The starting design was a 121-residue nanobody directed at DNA mismatch repair protein MutT from Candidatus Woesearchaeota.

Target sequence: MKYDNPIPTVDLVIEYEDGIVIIERAGTPKGYALPGGHVDYGESTETAAIREAKEETNLDVSNLKLIGVFSDPLRDSRGHRMSIAYSAKGMGELKRGSDAKTVQVYSLDQIPKLAFDHDDILMRYKQNENH

Starting nanobody: QVQLVESGGGLVQAGDSLRLSCAASGLTSSIYVMGWFRQAPGREREFVASIDVIDGSTYGTDSVKGRFAISRDNAKNTMYLQMNSLKPEDTAVYYCAARQSSRYPPSLTYWGQGTQVTVSS

A model of the two together, with the target as the first chain:
């Protein structure tokens, strides 16, 4: 008998060259989002965050700080997914991953409307940084 | 202002079907997902199914897969839950919900008042 558990994911607010890295999604739902993805079986959320950053942005990330856990069952229209969100420092050459339409750096106040509940993640990040 | 009103609940026998409706008004472009939840007596509210407002893709929790189907009629601003092969354990108050994405203020989930579904053996 299997339990009906949410899928764990990570999302990242990556600080890079005086801004935040945002991707444009190629898949469903369309729109702009924070880099992120599923936590693989056998992987910590920190390891998943580092892997997803590399896969989606080509950046090496460090200084991971927990922003929070975002777990509303309706947050992701693709099914019940929870997100463990981190901020991080990105280094390297920014390049889009194969699954994204674009990747770009935005100043914090110019970030477009984000998909899912990622605007909640961004707001929490802003609150933490003002301390 | 978002308002959600459920209808279509009632008393039925195990094996019967029901279709619940959620009439929505005041939906804004910030609403990106709608769904159904249920709450049985003495239990916490649980997620049942969701639908993406933009592309119409759907998801249902494992306990209802194959029996329940969520759909939406954009022209009528109405979301449905088709419930087939009902079991006594499906007895609950069913709520529709809609979630907005917003920066200021933080995102909100809007809830209807609920409709009772009772499935007798």
């Amino acid at each position: 008998m299997k339990y009906d558990n949410p899928i764990p994911t990570v999302d990242l607010v990556i600080e890079y060259e005086d801004g935040i890295v945002i991707i444009e999604r190629a898949g469903t739902p369309k729109g702009y989002a924070l880099p992120g993805g599923h936590v693989d079986y056998g992987e910590s959320t920190e390891t998943a965050a580092i892997r997803e950053a590399k896969e989606e942005t080509n950046l090496d990330v460090s200084n991971l700080k927990l922003i929070g856990v975002f777990s509303d069952p309706l947050r992701d229209s693709r099914g019940h997914r929870m997100s463990i969100a981190y901020s991080a420092k990105g280094m390297g050459e920014l390049k889009r991953g194969s699954d994204a339409k674009t990747v770009q750096v935005y100043s914090l106040d110019q970030i477009p409307k984000l998909a899912f509940d990622h605007d909640d993640i961004l707001m929490r990040y802003k609150q933490n940084e003002n301390h | 202002q978002v308002q959600l009103v459920e209808s279509g609940g009632g008393l039925v026998q195990a094996g019967d079907s029901l279709r619940l409706s959620c009439a929505a008004s005041g939906l804004t472009s910030s609403i990106y997902v709608m769904g159904w939840f249920r709450q049985a007596p003495g239990r916490e509210r649980e997620f049942v199914a969701s639908i993406d407002v933009i592309d119409g893709s759907t998801y249902g929790t494992d306990s209802v897969k194959g029996r329940f189907a969520i759909s939406r009629d954009n022209a009528k601003n109405t979301m449905y839950l088709q419930m087939n092969s009902l079991k006594p354990e499906d007895t609950a108050v069913y709520y529709c919900a809609a979630r907005q994405s917003s920066r200021y203020p933080p995102s909100l989930t809007y809830w209807g008042q609920g409709t009772q579904v009772t499935v007798s053996s």

With each chain numbered sequentially, not by an antibody scheme, the nanobody's CDR1, CDR2 and nearby framework lay against the target loop running from D72 to G79. CDR3 faced an acidic patch formed by that same D72 and the target's helical residues D119 and D120. All structures and binding effects here were computed, and it would take experiments to confirm them. Each mutant was built on the best design so far, called the template, and compared with it.

## S30N + S50N

S30 in CDR1 grazed target K113, while S50 in CDR2 lightly touched target L74 and S77. With asparagine at both positions, predicted binding improved, and this mutant became the template. N30 remained marginal, but N50 settled against target S77. That closer fit may have outweighed a few contacts lost elsewhere, though neither replacement was tested alone.

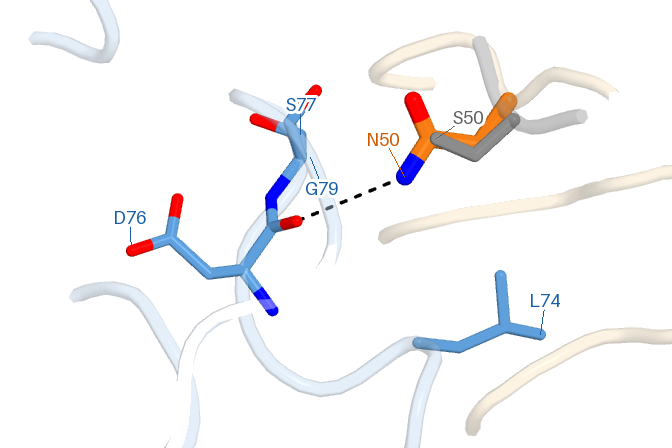
S50N beside target L74, D76, S77 and G79, with the old side chain gray, the new one orange and target residues blue. Here and below, any dashes link polar atoms that lie close in one sampled model; the text goes by what most predictions agree on, which may be fewer bonds.

## Y59W + R99Y

Y59 in CDR2 rested on target R78 and G79. R99 in CDR3 lay against target D72 and L74 and formed salt bridges with D72 and D120. The mutant ranked far lower, and the model could not place it reliably. Removing a positive charge from between two aspartates was a plausible cause, although the bulkier W59 may have contributed.

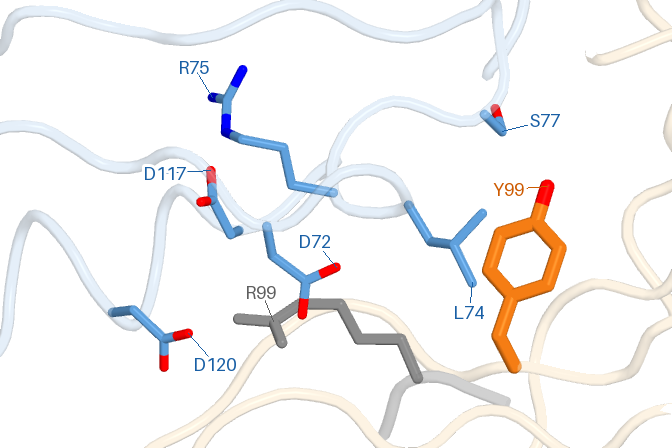
R99Y among target D72, L74, R75, S77, D117 and D120.

## S107D

S107 in CDR3 hydrogen-bonded to target D120 through both backbone and side chain. Aspartate here was expected to hurt binding. Only the backbone bond survived, and two negative charges now sat close together, probably repelling each other. The nanobody's R103 also lost its salt bridge to target D119.

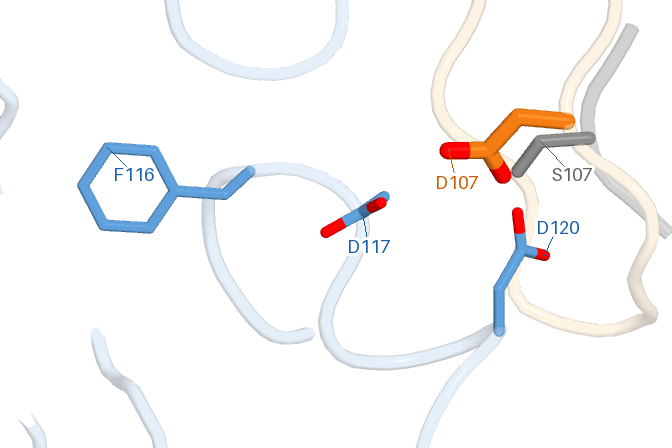
S107D near target F116, D117 and D120.

## P105Q

P105 in CDR3 had no consistent contact with the target. The glutamine mutant was more likely to bind, by the model, and was carried forward. Q105 only brushed target D120 and M123, while nearby R103 traded a hydrogen bond to target P112 for packing against K113. Removing proline's backbone constraint may have let CDR3 settle differently.

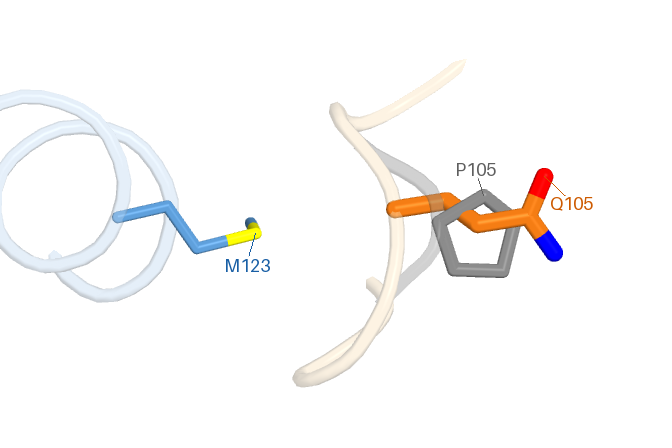
P105Q beside target M123.

## R99Y + Q105M

Within CDR3, R99 bridged target D72 and D120, and Q105 skimmed target D120 and M123. Replacing both was predicted to destabilize the complex severely. No dependable binding arrangement emerged. This mutant shared R99Y with the earlier one that could not be placed, which cast suspicion on that replacement without isolating it.

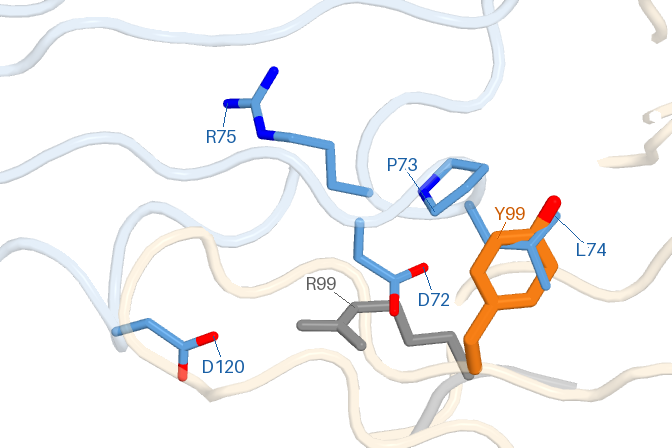
R99Y, laid onto the earlier design's pose, with target D72, P73, L74, R75 and D120.

## N50S + R99F

In this template, N50 touched target S77 and hydrogen-bonded to the backbone of D76, while R99 held its salt bridges. Predicted binding was reduced. S50 made only faint contacts. F99 fitted against target D72, L74, R75 and D117 but could not pair with their charges, so extra packing apparently did not make up for the polar interactions lost at the two positions.

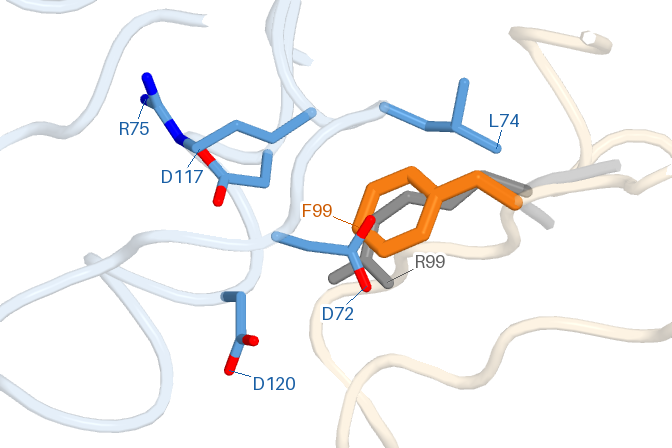
R99F among target D72, L74, R75, D117 and D120.

## S107D with Q105 in place

S107 still made its hydrogen bonds to target D120 in the template carrying Q105. This time the aspartate mutant ranked far lower. D107 kept the backbone bond but pressed against target D117 and D120, again suggesting a penalty for placing an acid among acids.

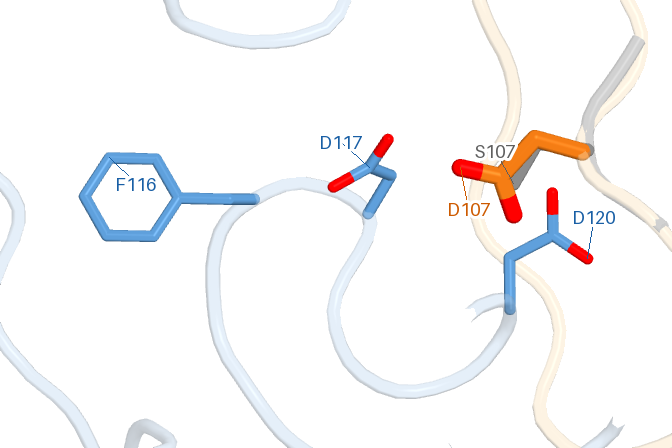
S107D alongside target F116, D117 and D120.

## G35S + A98M + S102G

G35 in CDR1 and A98 in CDR3 both grazed target L74, and S102 in CDR3 skimmed target D119, D120 and M123. Together, the replacements were expected to hurt binding badly. S35 now leaned on target L74, while M98 and G102 made only slight contact. Crowding near the leucine or a floppier CDR3 could have been responsible, but the contacts gave no clear answer.

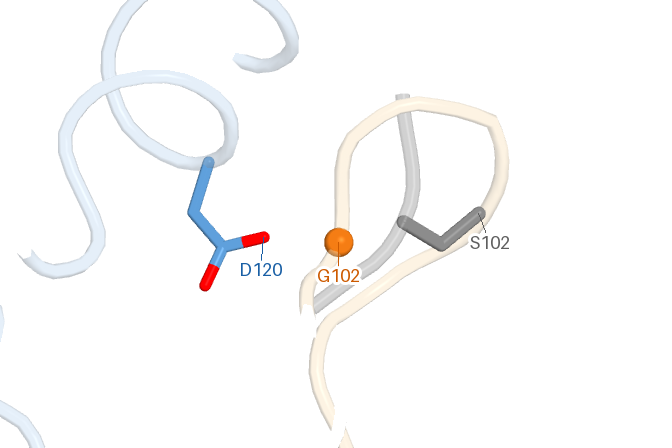
S102G near target D120.

## G35T

Here G35, just within reach of target L74, was replaced alone. Predicted binding fell sharply. T35 made firmer contact with the leucine, but the nanobody's V33 lost its hold on it, and framework F37 came away from target P73. Glycine probably left room for this target loop to seat against the surrounding side chains.

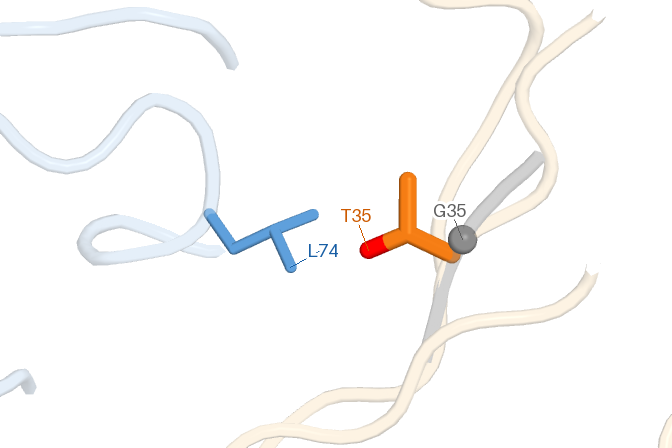
G35T beside target L74.

## N50S + S102I + T109K

N50 engaged target D76 and S77, S102 lay lightly against the target helix, and T109 in CDR3 hydrogen-bonded to target D72. By the model, this mutant was much less likely to bind. K109 did gain a salt bridge to D72, but S50 lost the asparagine's contacts and I102 found little to touch. The loss at position 50 may have mattered, though the three effects could not be separated.

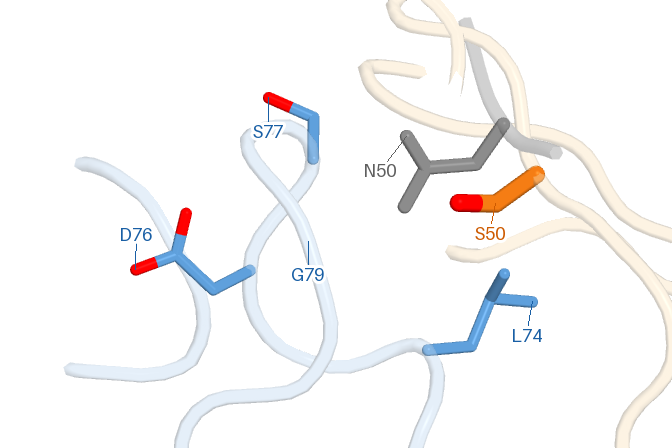
N50S with target L74, D76, S77 and G79.

## D52S + S102T + L108K

D52 in CDR2 sat against target S77 and hydrogen-bonded to it. In CDR3, S102 brushed target D119, D120 and M123, and L108 had no lasting target contact. The mutant ranked higher and became the template.

S52 gave up the hydrogen bond, T102 stayed peripheral and K108 found no steady partner. Elsewhere, framework F47 gained contact with target G79, and the backbone of the nanobody's S101 bonded to target K113. Removing an acid and adding a base may have suited the acidic site, but the replaced residues' own contacts did not explain the gain.

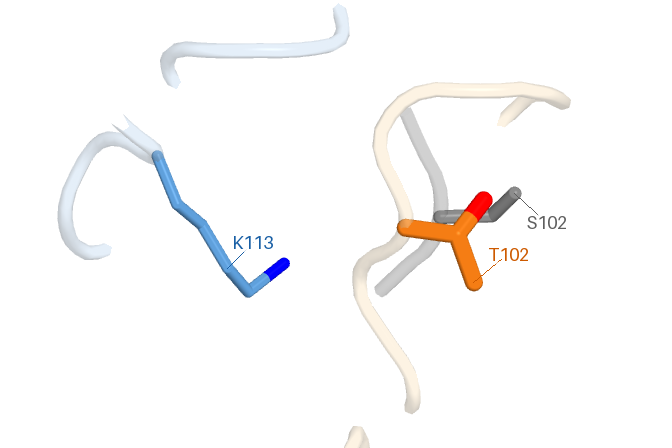
S102T near target K113.

## I54N

I54 in CDR2 made no persistent contact with the target. Predicted binding was essentially unchanged, and the template kept isoleucine. N54 did not engage the target either, which probably explained why a polar side chain could stand in for a hydrophobic one.

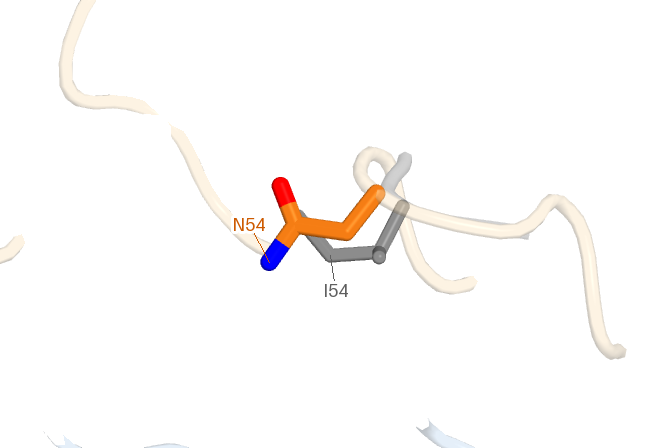
I54N, with no target residue close enough to be drawn.

## S57N + S107Y

S57 in CDR2 grazed target T28, and S107 held target D120. The pair was predicted to destabilize the complex greatly. N57 remained marginal. Y107 spread across target F116, D117, D119 and D120 and bonded to the F116 backbone, but the hydrogen bonds to D120 disappeared. Serine's precise fit seemed to matter more than the ring's broader contact.

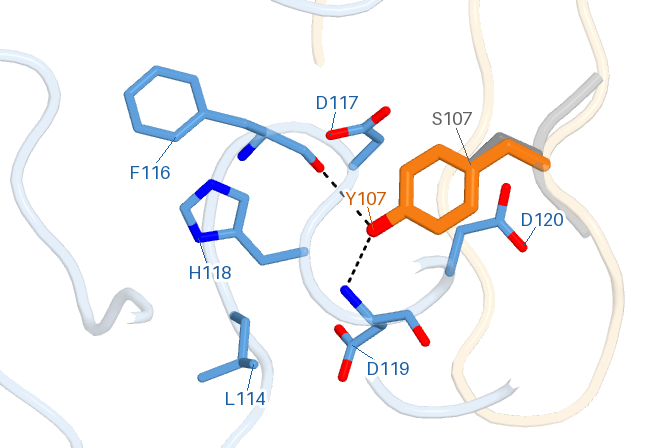
S107Y among target L114, F116, D117, H118, D119 and D120.

## Y32W + Y59I

Y32 in CDR1 lay against target R75 and F116 and hydrogen-bonded to the R75 backbone, while Y59 covered target R78 and G79. This mutant ranked far below the template. I59 kept the same partners. W32 touched more of the target loop but lost the hydrogen bond, and the nanobody's N50 and S101 lost bonds to target D76 and K113, respectively. The larger ring may have disturbed the fit, although I59 could have shared the blame.

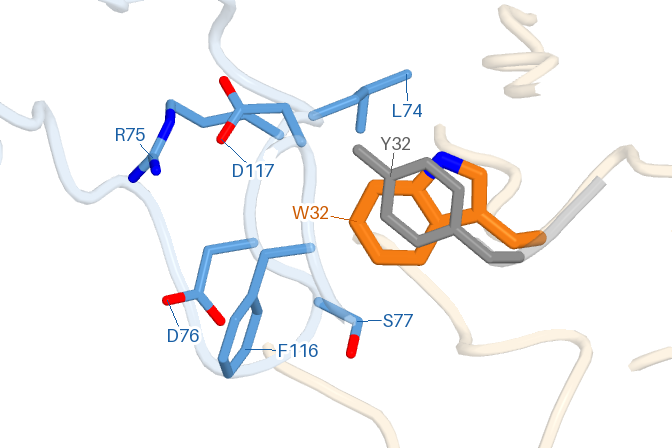
Y32W with target L74, R75, D76, S77, F116 and D117.

## D55E

D55 in CDR2 rested on target T28. Lengthening it to glutamate left predicted binding about the same, so the replacement was not kept. E55 hydrogen-bonded to target T28 and the K30 backbone and touched P29 and K30. These added contacts brought no clear benefit, perhaps because they were offset by the cost of ordering a longer side chain.

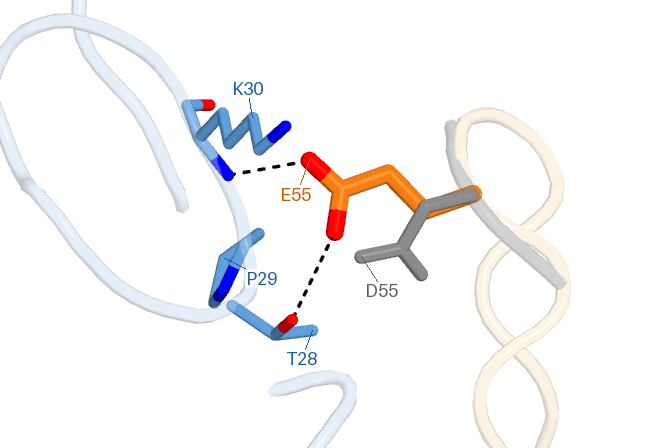
D55E beside target T28, P29 and K30.

## S101T + Y104F + S107W

In CDR3, S101 hydrogen-bonded to target K113 and F116, Y104 brushed target M123, and S107 bonded to target D120. Predicted binding was greatly reduced, and the model found no trustworthy placement. Given the other mutants at position 107, the bulky tryptophan was the likeliest cause, though its effect was not isolated.

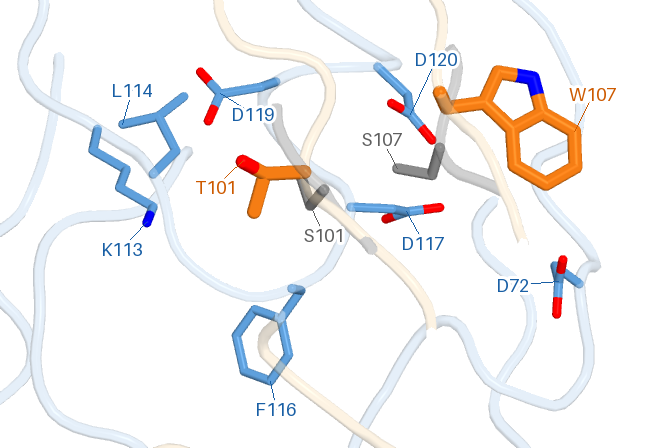
S107W and S101T among target D72, K113, L114, F116, D117, D119 and D120.

## The resulting design

The best design combined S30N + S50N + D52S + S102T + P105Q + L108K. It ranked far higher than the starting nanobody, and its interface was predicted with confidence.

Final nanobody: QVQLVESGGGLVQAGDSLRLSCAASGLTSNIYVMGWFRQAPGREREFVANISVIDGSTYGTDSVKGRFAISRDNAKNTMYLQMNSLKPEDTAVYYCAARQSTRYQPSKTYWGQGTQVTVSS

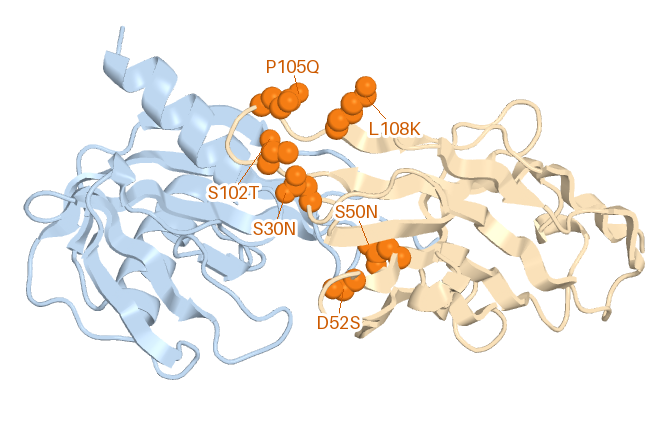
The whole final complex, with the target pale blue, the nanobody pale orange and side chains that differ from the start shown as orange spheres.

At the target's acidic patch, the predictions favored positive charges and small hydrogen-bonding side chains in CDR3. R99 paired with target D72 and D120, and R103 with target D119. S107 bonded to target D120, T109 to target D72, and S101 to target K113 and F116.

Along the target's D72 to G79 loop, they favored tyrosine at nanobody position 32 and asparagine at 50, both reaching the target backbone, with glycine at 35 leaving room for target L74. The nanobody's V33, F37, F47 and Y59 supplied hydrophobic and aromatic packing.

The clearest things to avoid, each tested alone, were an acid at 107 and threonine's added bulk at 35. Aromatic rings at 99 or 107 and tryptophan at 32 also appeared only in lower-ranked mutants, though always with other replacements. Overall, the predictions favored preserving the central charge pairs and backbone hydrogen bonds over simply touching more of the target.